A tryptophan sat on the exposed face of a β-sheet, its broad ring offering a platform for a binder to rest on. The sheet belonged to our target, a ferroxidase from Metschnikowiaceae, and its partner was a 70-residue minibinder of two helices. All structures and effects here were computed, with none measured by experiment.

The target sequence: MSSLFRLVPRRLISGRTLVLSRRSLLLPLNSGRRLPRPTAIFVRSAVSTSGEHVEQLIDPLSDNEYSRAANTYLESLSDELEELAETFPQLDVELSSGVMTLSVGDLTYVINKQPPNKQIWLSSPISGPKRFDMIGGRWVTLRDGSALTDLLREELSAQLGDDVELPLEA

The starting binder: QDELESMLKEFLLFKKHFKEELKEMEEELKEYKEENKGDAEAVKKEYQAAIDFFYIVEKILFKKFKKKQQ

The predicted pose of the binder on its target:
């Protein structure tokens, strides 16, 4: 979920400098990047480079629609990873009770359903934790617009030393 | 080769990443409460879900770590 912050200008904080300029304008809070921002986990109002609130892009799903979409995705991903493991013996995938464990040699990915948030969450040993929303029929992190499948394809290709295909529709 | 040492490094890095993530979520939760805009209960549930996910991952990594010690 991308950052949705700063719907509210920080009149007390940002403006005081300010006014800096007399205009007491309340500047929209620009989220300062202290570090490579690993996430905008509660991303409710990520301001894109175009200044739009991207949370409005999240597909509205009922609980049943979410459950079917998430289960379908994880089952399809498991099938594709099992097929990939026939070529790359360092891959091992297990999907049980909505938790997928993908081993790549000594590295471990965990991908899990998150029904209360209608998300899928990832723990990547490379890029850390990420959260994905259903956007336009795909599981996408609002942090930078990346799709879960694309992230996995990129990281697996790098680790396996070969371009892998994960032909998933979502 | 020190496979156990490599797995320990992975585990410590995982814990570091999740601590950073939880800290970010705590900061976001504070901002949400200050704005008095949000449903603080929903944001709090999301934070608790992140903690639960952390423990799921930790348990999985520990299980793999124990297998390698055999």
């Amino acid at each position: 979920m991308s950052s949705l912050f700063r719907l509210v200008p920080r009149r007390l904080i940002s403006g005081r400098t300010l006014v800096l300029s007399r205009r007491s304008l309340l500047l929209p809070l620009n989220s300062g990047r202290r570090l490579p921002r690993p996430t905008a986990i509660f991303v409710r109002s990520a301001v894109s480079t175009s200044g739009e609130h991207v949370e409005q892009l999240i597909d509205p799903l009922s609980d049943n629609e979410y459950s079917r979409a998430a289960n379908t995705y994880l089952e399809s991903l498991s099938d594709e990873l099992e097929e990939l493991a026939e070529t790359f013996p360092q891959l091992d995938v297990e999907l049980s009770s909505g938790v997928m464990t993908l081993s790549v040699g000594d590295l471990t990915y965990v991908i899990n359903k998150q029904p209360p948030n209608k998300q899928i969450w990832l723990s990547s040993p490379i890029s850390g934790p990420k959260r994905f929303d259903m956007i336009g029929g795909r599981w996408v992190t609002l942090r930078d617009g990346s799709a879960l499948t694309d992230l996995l394809r990129e990281e697996l290709s790098a680790q396996l030393g070969d371009d892998v295909e994960l032909p998933l529709e979502a | 080769q020190d496979e156990l040492e490599s797995m320990l490094k992975e585990f410590l890095l995982f814990k570091k990443h999740f601590k950073e993530e939880l800290k970010e979520m705590e900061e976001e939760l504070k901002e949400y409460k200050e704005e008095n805009k949000g449903d603080a209960e929903a944001v709090k549930k999301e934070y608790q879900a992140a903690i639960d996910f952390f423990y799921i991952v930790e348990k999985i990594l520990f299980k793999k770590f124990k297998k390698k010690q055999q």

The binder's second helix lay across the sheet, with Glu46, Ala49, Ala50 and Phe53 gathered around that tryptophan, the target's Trp121. The first helix ran from the target's Thr108 past a loop carrying Gly128 and Pro129. Each round made substitutions in the working design, meaning the best one so far.

## Round 1: E28K, A49D, K64R

The binder's Glu28 only grazed the target's Ile41, Ala49 rested on Trp121, and Lys64 hydrogen-bonded to the target's Ser103 and Thr108. Substituting all three brought a predicted gain, and this became the working design.

Arg64 kept the bond to Thr108 and traded Ser103 for the target's backbone at Gly105 and Leu107. Asp49 stayed on Trp121, while Lys28 had no steady partner. Arginine's several hydrogen-bond donors may have suited that backbone, though its contribution was not isolated.

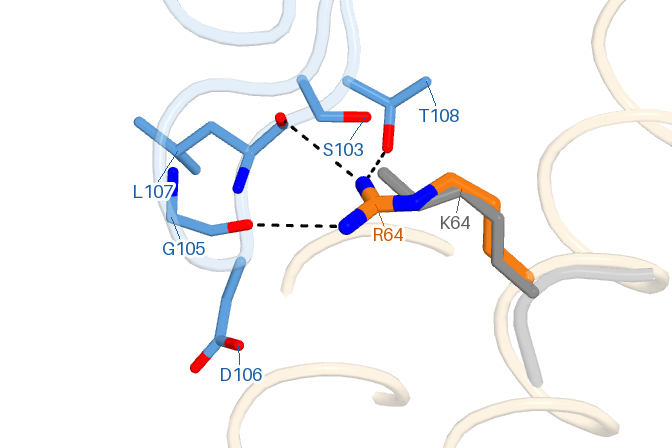
K64R near target residues Ser103, Gly105, Leu107 and Thr108, with the old side chain gray, the new one orange and the target's residues blue. Dashes in these pictures mark polar contacts in a single prediction; only those that persist from model to model count as bonds in the text.

## Round 2: D39L

Asp39, at the start of the binder's second helix, had no lasting contact with the target. Leucine there was predicted to be very damaging, and the binder could no longer be placed reliably. The contacts did not explain this, but aspartate often caps the start of a helix, so the fold may have suffered.

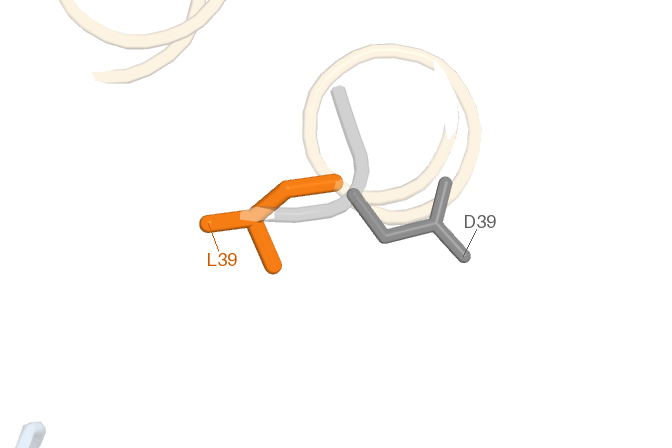
D39L laid onto the earlier pose, with no target residue close enough to draw.

## Round 3: H17N, F53M

The binder's His17 lay against the target's Gly128 and Pro129, hydrogen-bonding to the glycine's backbone. Its Phe53 covered target residues Val110, Asn112, Trp121, Leu122 and Ser123. The variant was expected to be a much weaker binder.

The pose shifted, Asn17 merely touched Gly128, and Met53 reached only Trp121 and Pro129. Either lost ring may have provided a fit that its replacement could not.

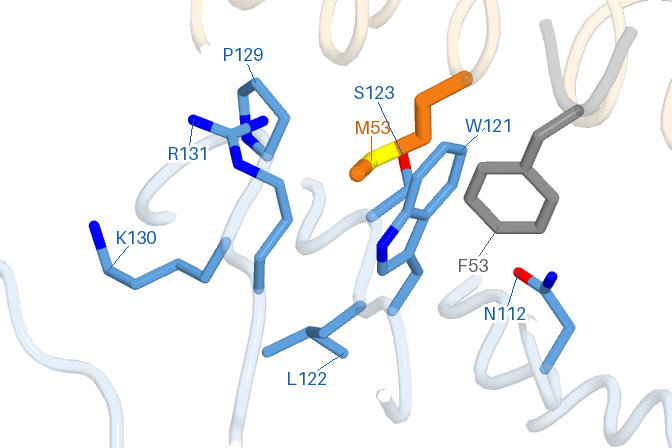
F53M among target residues Asn112, Trp121, Leu122, Ser123 and Pro129.

## Round 4: E10S, H17G, Y32A

In the binder's first helix, Glu10 touched the target's Leu107 and hydrogen-bonded to Thr108, His17 held the Gly128 loop, and Tyr32 had no steady partner. The result was a large predicted loss.

As the binder moved, Ser10 met the target's Pro125 and Gly17 scarcely reached Pro129, which the binder's Phe18 and Glu21 also left. Shortening two contact residues probably unseated this helix.

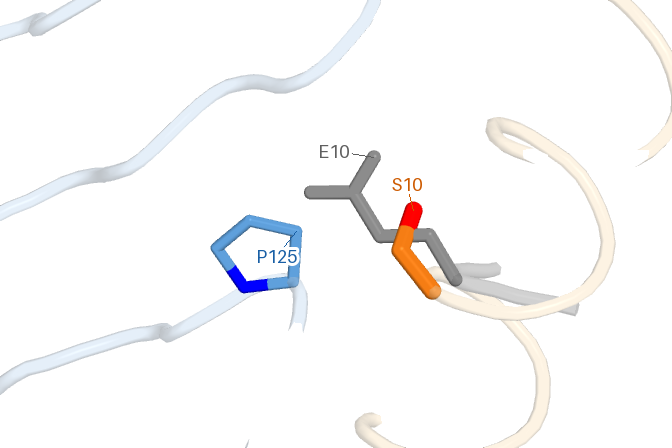
E10S beside the target's Pro125, with the old binder laid onto the new pose.

## Round 5: H17G

Here the binder's His17, partner to the target's Gly128 and Pro129, was substituted alone. By the model, binding became far less likely, and no dependable pose emerged. This substitution was therefore enough to do harm, perhaps because glycine removes both the ring and its hydrogen bond while also loosening a helix.

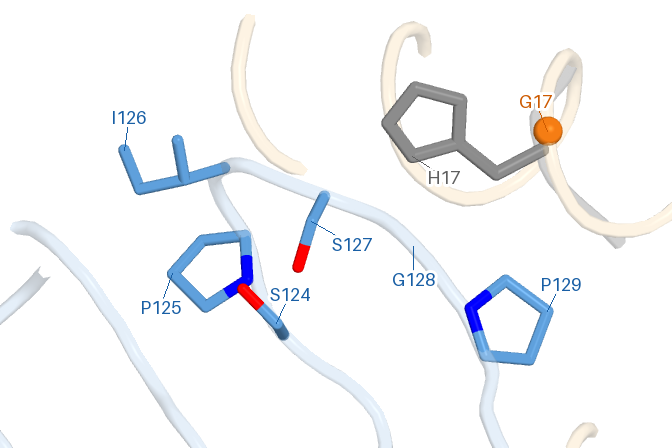
H17G laid onto the earlier pose, beside the target's Ser124 through Pro129.

## Round 6: K45S, E46Q, V57Y

Along the binder's second helix, Lys45 brushed the target's Pro116, Glu46 lay on Trp121 and formed a salt bridge with the target's Arg131, and Val57 sat against its Val110 and Ser123. These substitutions were predicted to be severely damaging, leaving no credible placement. Glutamine lacks the charge for that bridge and tyrosine may have crowded the sheet, so either could have been responsible.

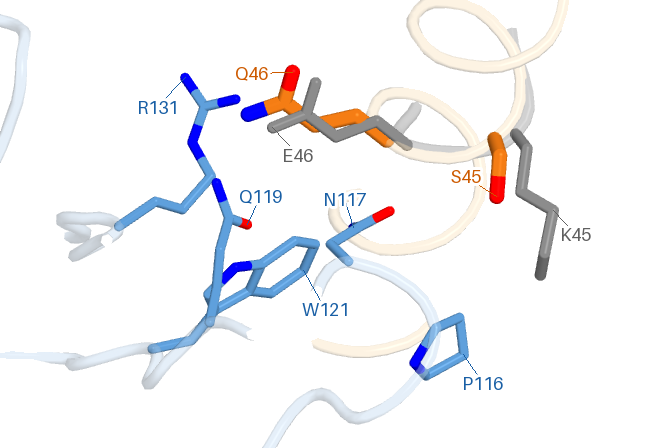
E46Q and K45S laid onto the earlier pose, near target residues Pro116, Trp121 and Arg131.

## Round 7: E10R, E46M

Two binder glutamates were replaced: Glu10, which bonded to the target's Thr108, and Glu46, which paired with its Arg131. A heavy predicted loss followed, and the binder's position became uncertain. Neither new side chain could mimic a carboxylate, so polar anchors at both ends of the site were plausibly lost together.

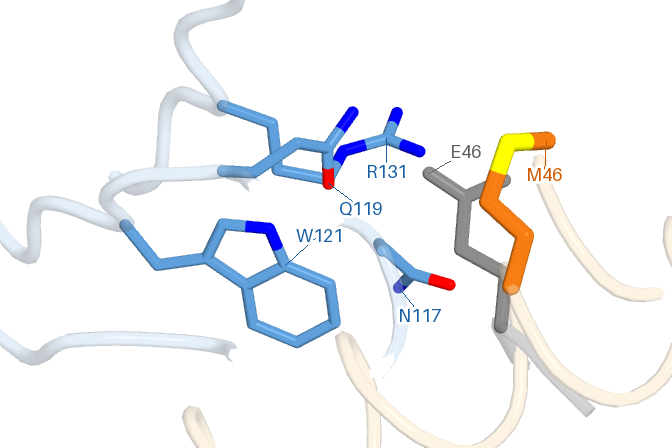
E46M laid onto the earlier pose, near target residues Asn117, Gln119, Trp121 and Arg131.

## Round 8: V57T

The binder's Val57, nestled against the target's Val110 and Ser123, became threonine, which has nearly the same shape. The model made this variant much less likely to bind and found no convincing pose. Since only a methyl group had become a hydroxyl, the likely cost was burying a polar group in a spot suited to hydrocarbon.

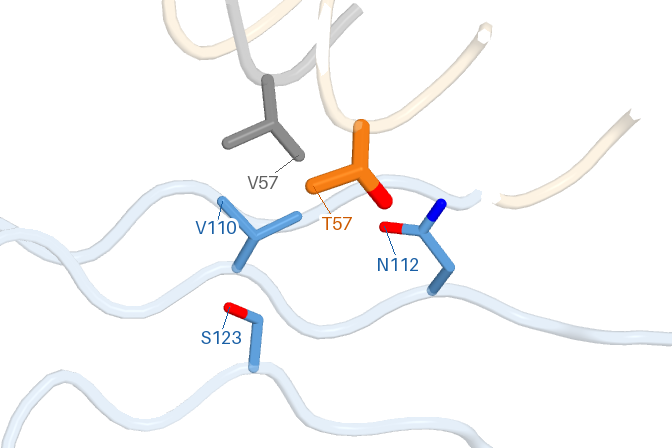
V57T facing target residues Val110, Asn112 and Ser123.

## Round 9: F18M

The ring of the binder's Phe18 leaned on the target's Ser123 and Pro129. Methionine in its place was predicted to be advantageous and was carried forward.

Met18 itself made no steady target contact, but the binder's Phe54 now reached Pro129 and its Ser6 met the target's Asp106. The benefit may have been indirect, with a flexible side chain letting its neighbors settle.

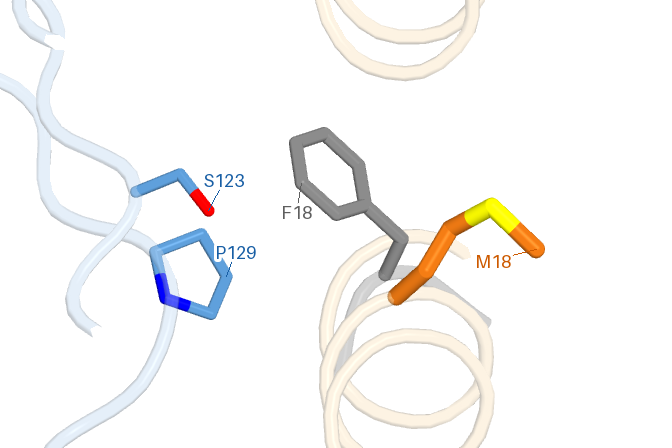
F18M beside the target's Ser123 and Pro129.

## Round 10: E35D, V57I, R64H

The binder's Glu35 had no regular partner, Val57 sat on the target's Val110 and Ser123, and Arg64 bonded to the target's Gly105 and Thr108. Expected binding fell sharply, and no reliable pose remained. Histidine may have been too short to span those partners, or isoleucine too large for the valine's space.

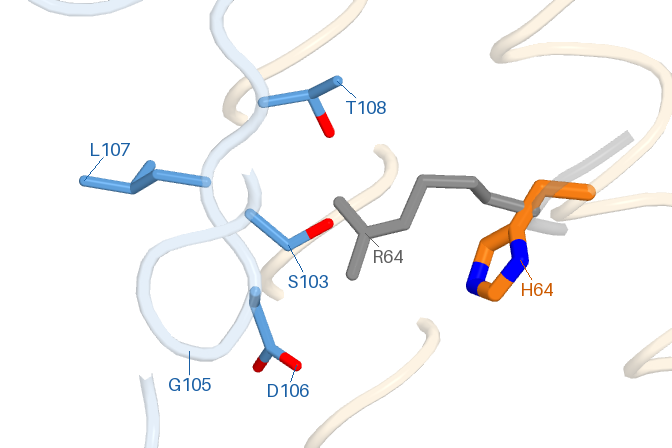
R64H laid onto the earlier pose, near target residues Ser103, Gly105 and Thr108.

## Round 11: E24I, K37R, A50K

The binder's Glu24 formed a salt bridge with the target's Arg143, Lys37 sat in the connecting loop without a steady partner, and Ala50 touched Trp121. The combination was predicted to be highly damaging, with no trustworthy placement. One suspect was Lys50, which would bring a positive charge near the target's Arg131, though the lost bridge could also have mattered.

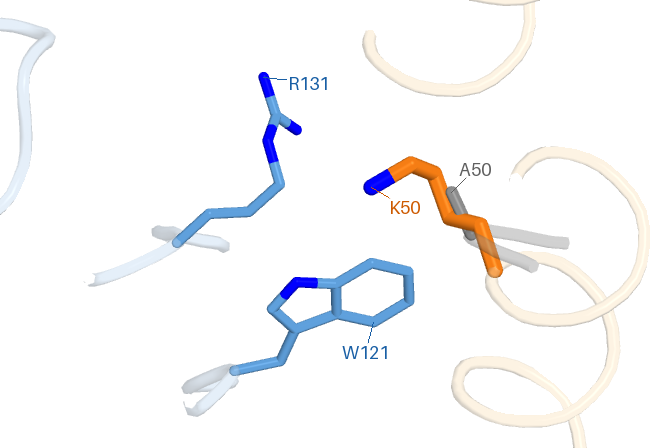
A50K next to the target's Trp121 and Arg131.

## Round 12: E3S, L29V

Neither Glu3 nor Leu29, both in the binder's first helix, touched the target consistently. The variant was expected to be a stronger binder and became the working design.

In a shifted pose, Ser3 hydrogen-bonded to the target's Asp106, Val29 remained without a partner, and the binder's Glu10 lost a bond to Thr108. Removing a negative charge near Asp106 may have helped, although the two substitutions were not tested separately.

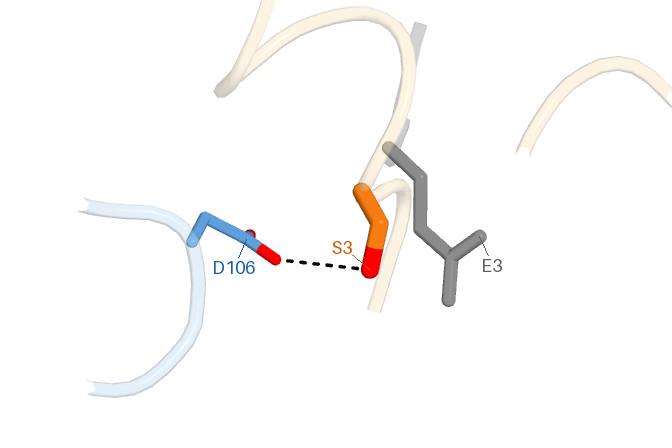
E3S near the target's Asp106, with the old binder laid onto the new pose.

## Round 13: E10Q, Y32E, E58K

The binder's Glu10 now touched target residues Leu107, Thr108 and Pro125 and bonded to the Thr108 backbone, while its Tyr32 and Glu58 had no stable contacts. This round ended in a large predicted loss.

Gln10 kept the backbone bond but left Leu107. The pose shifted, taking the binder's His17 off Gly128 and Glu21 off Pro129. The glutamate's charge may have mattered, or the other new charges may have disturbed the helices.

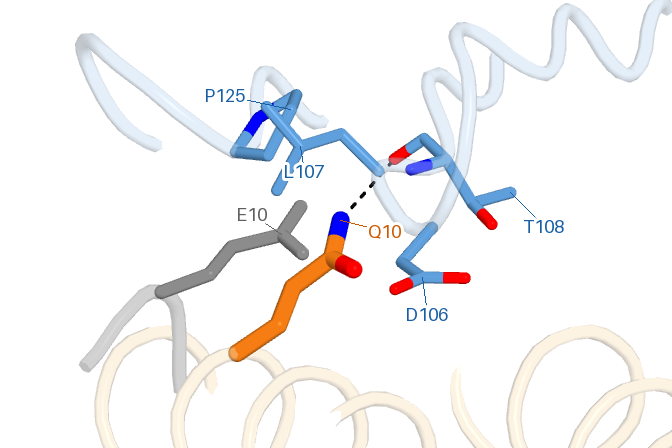
E10Q among target residues Asp106, Leu107, Thr108 and Pro125.

## Round 14: E10S, H17R, Y32M

On the binder, Glu10 held the target's Thr108 backbone, His17 lay over Gly128 and Pro129, and Tyr32 still lacked a partner. A far weaker binder was predicted.

Arg17 bonded to the target's backbone at Ser124 and Pro125, but the binder had adopted a different pose, with Ser10 simply touching Thr108. Apparently the new hydrogen bonds could not make up for the original arrangement.

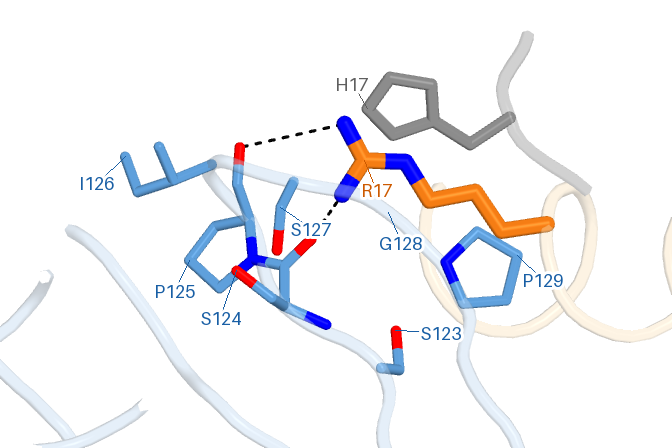
H17R alongside the target's Ser123 through Pro129.

## Round 15: M7S, E31D

The binder's Met7 rested against the target's Asp106, and its Glu31 made no persistent contact. Substituting the pair was predicted to be strongly damaging.

Ser7 lost touch with the target and the pose moved, although the binder's Glu10 regained its bond to Thr108. These modest contact changes explained little; serine and aspartate both favor helices less than the residues they replaced, which may have contributed.

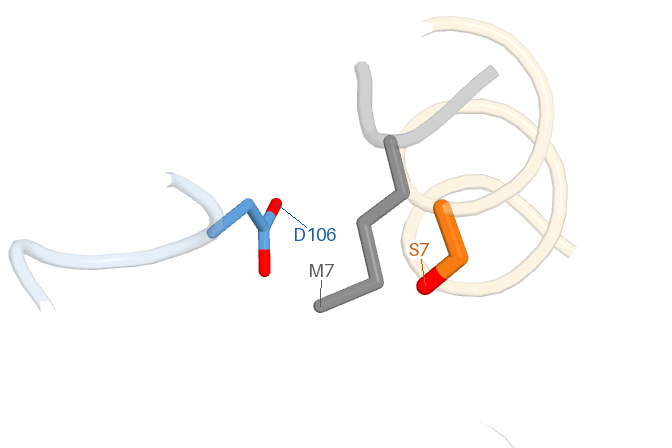
M7S beside the target's Asp106.

## Round 16: E21L

The binder's Glu21 lay against the target's Pro129 and formed salt bridges with its Arg131 and Arg143. With leucine there, the design was far less likely to bind, by the model, and had no settled pose. Leucine could offer packing but no charge, suggesting that the arginines needed an acidic partner.

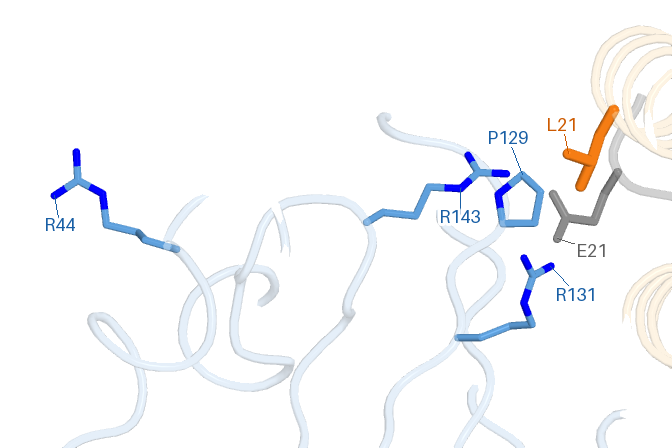
E21L near target residues Pro129, Arg131 and Arg143.

## Round 17: M18F, E24L, A50M

The binder's Met18 had no steady contact, Glu24 by now only skimmed the target's Arg143, and Ala50 touched just Trp121. Together the substitutions gave a predicted gain, and all entered the working design.

Met50 stretched across the target's Trp121, Pro129 and Arg131, and the restored Phe18 returned to Ser123 and Pro129. As the pose shifted, the binder's Asp49 bonded to the target's Gln114 and Arg64 to Ser103, while Ser3 and Met7 released Asp106. Methionine plausibly filled space that alanine had left empty, but the credit belonged to the set.

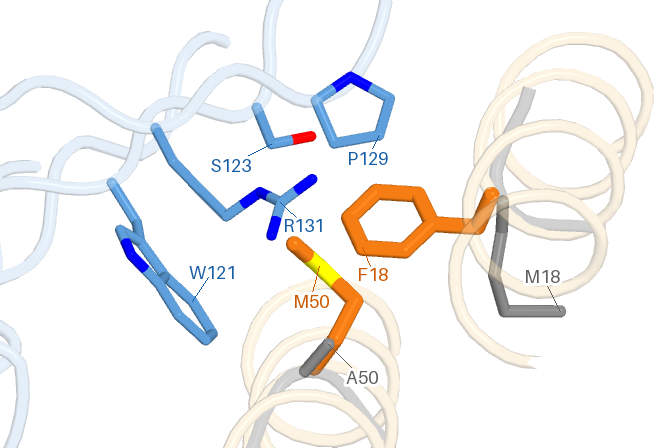
A50M and M18F against target residues Trp121, Ser123, Pro129 and Arg131.

## Round 18: Y32A, N36D, L61Y

The binder's Tyr32 and Asn36 had no lasting target contacts, whereas its Leu61 sat against the target's Thr108. The predicted loss was large, and the binder could not be positioned with confidence. Tyrosine may have been too bulky against the sheet, though every variant lacking Tyr32 had fared poorly, so a role for it in the fold remained possible.

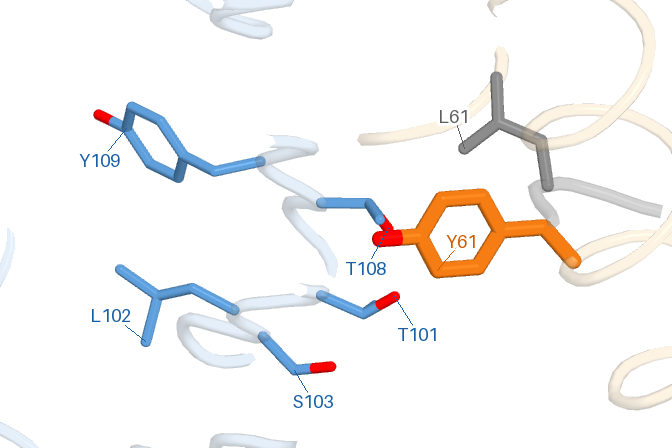
L61Y laid onto the earlier pose, near target residues Thr101, Ser103, Thr108 and Tyr109.

## What the predictions favored

The best design came from round 17 and carried E3S, E24L, E28K, L29V, A49D, A50M and K64R. Its interface was modelled with confidence, and it was expected to be a much stronger binder than the start.

The final binder: QDSLESMLKEFLLFKKHFKEELKLMEEKVKEYKEENKGDAEAVKKEYQDMIDFFYIVEKILFKRFKKKQQ

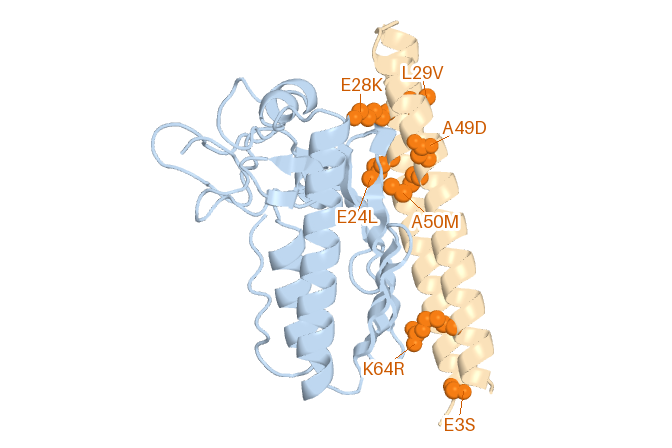
The final complex, with the target pale blue, the binder pale orange and side chains that differ from the start as orange spheres.

The predictions favored a nonpolar center over the target's Trp121, Val110, Ser123 and Pro129, supplied by the binder's Met50, Phe53 and Val57 and extended along the sheet by Ile60 and Leu61. The clearest evidence there was for a small hydrophobic side chain at position 57. Position 18 was more forgiving, with methionine and phenylalanine each appearing in a predicted gain.

Around that center, they favored matched polar groups. Single substitutions supported an acid at binder position 21, facing the target's Arg131 and Arg143, and histidine at 17, against its Gly128 loop. Combined substitutions suggested, less firmly, glutamate at 10 for the target's Thr108, glutamate at 46 for Arg131, aspartate at 49 for Gln114, and arginine at 64 for Ser103, Gly105 and Thr108.

They argued against putting polar or positive groups in the center, removing the anchoring acids, or crowding the sheet with tyrosine. They also counseled care with residues such as the binder's Asp39, where a large predicted loss arose with no steady target contact to break.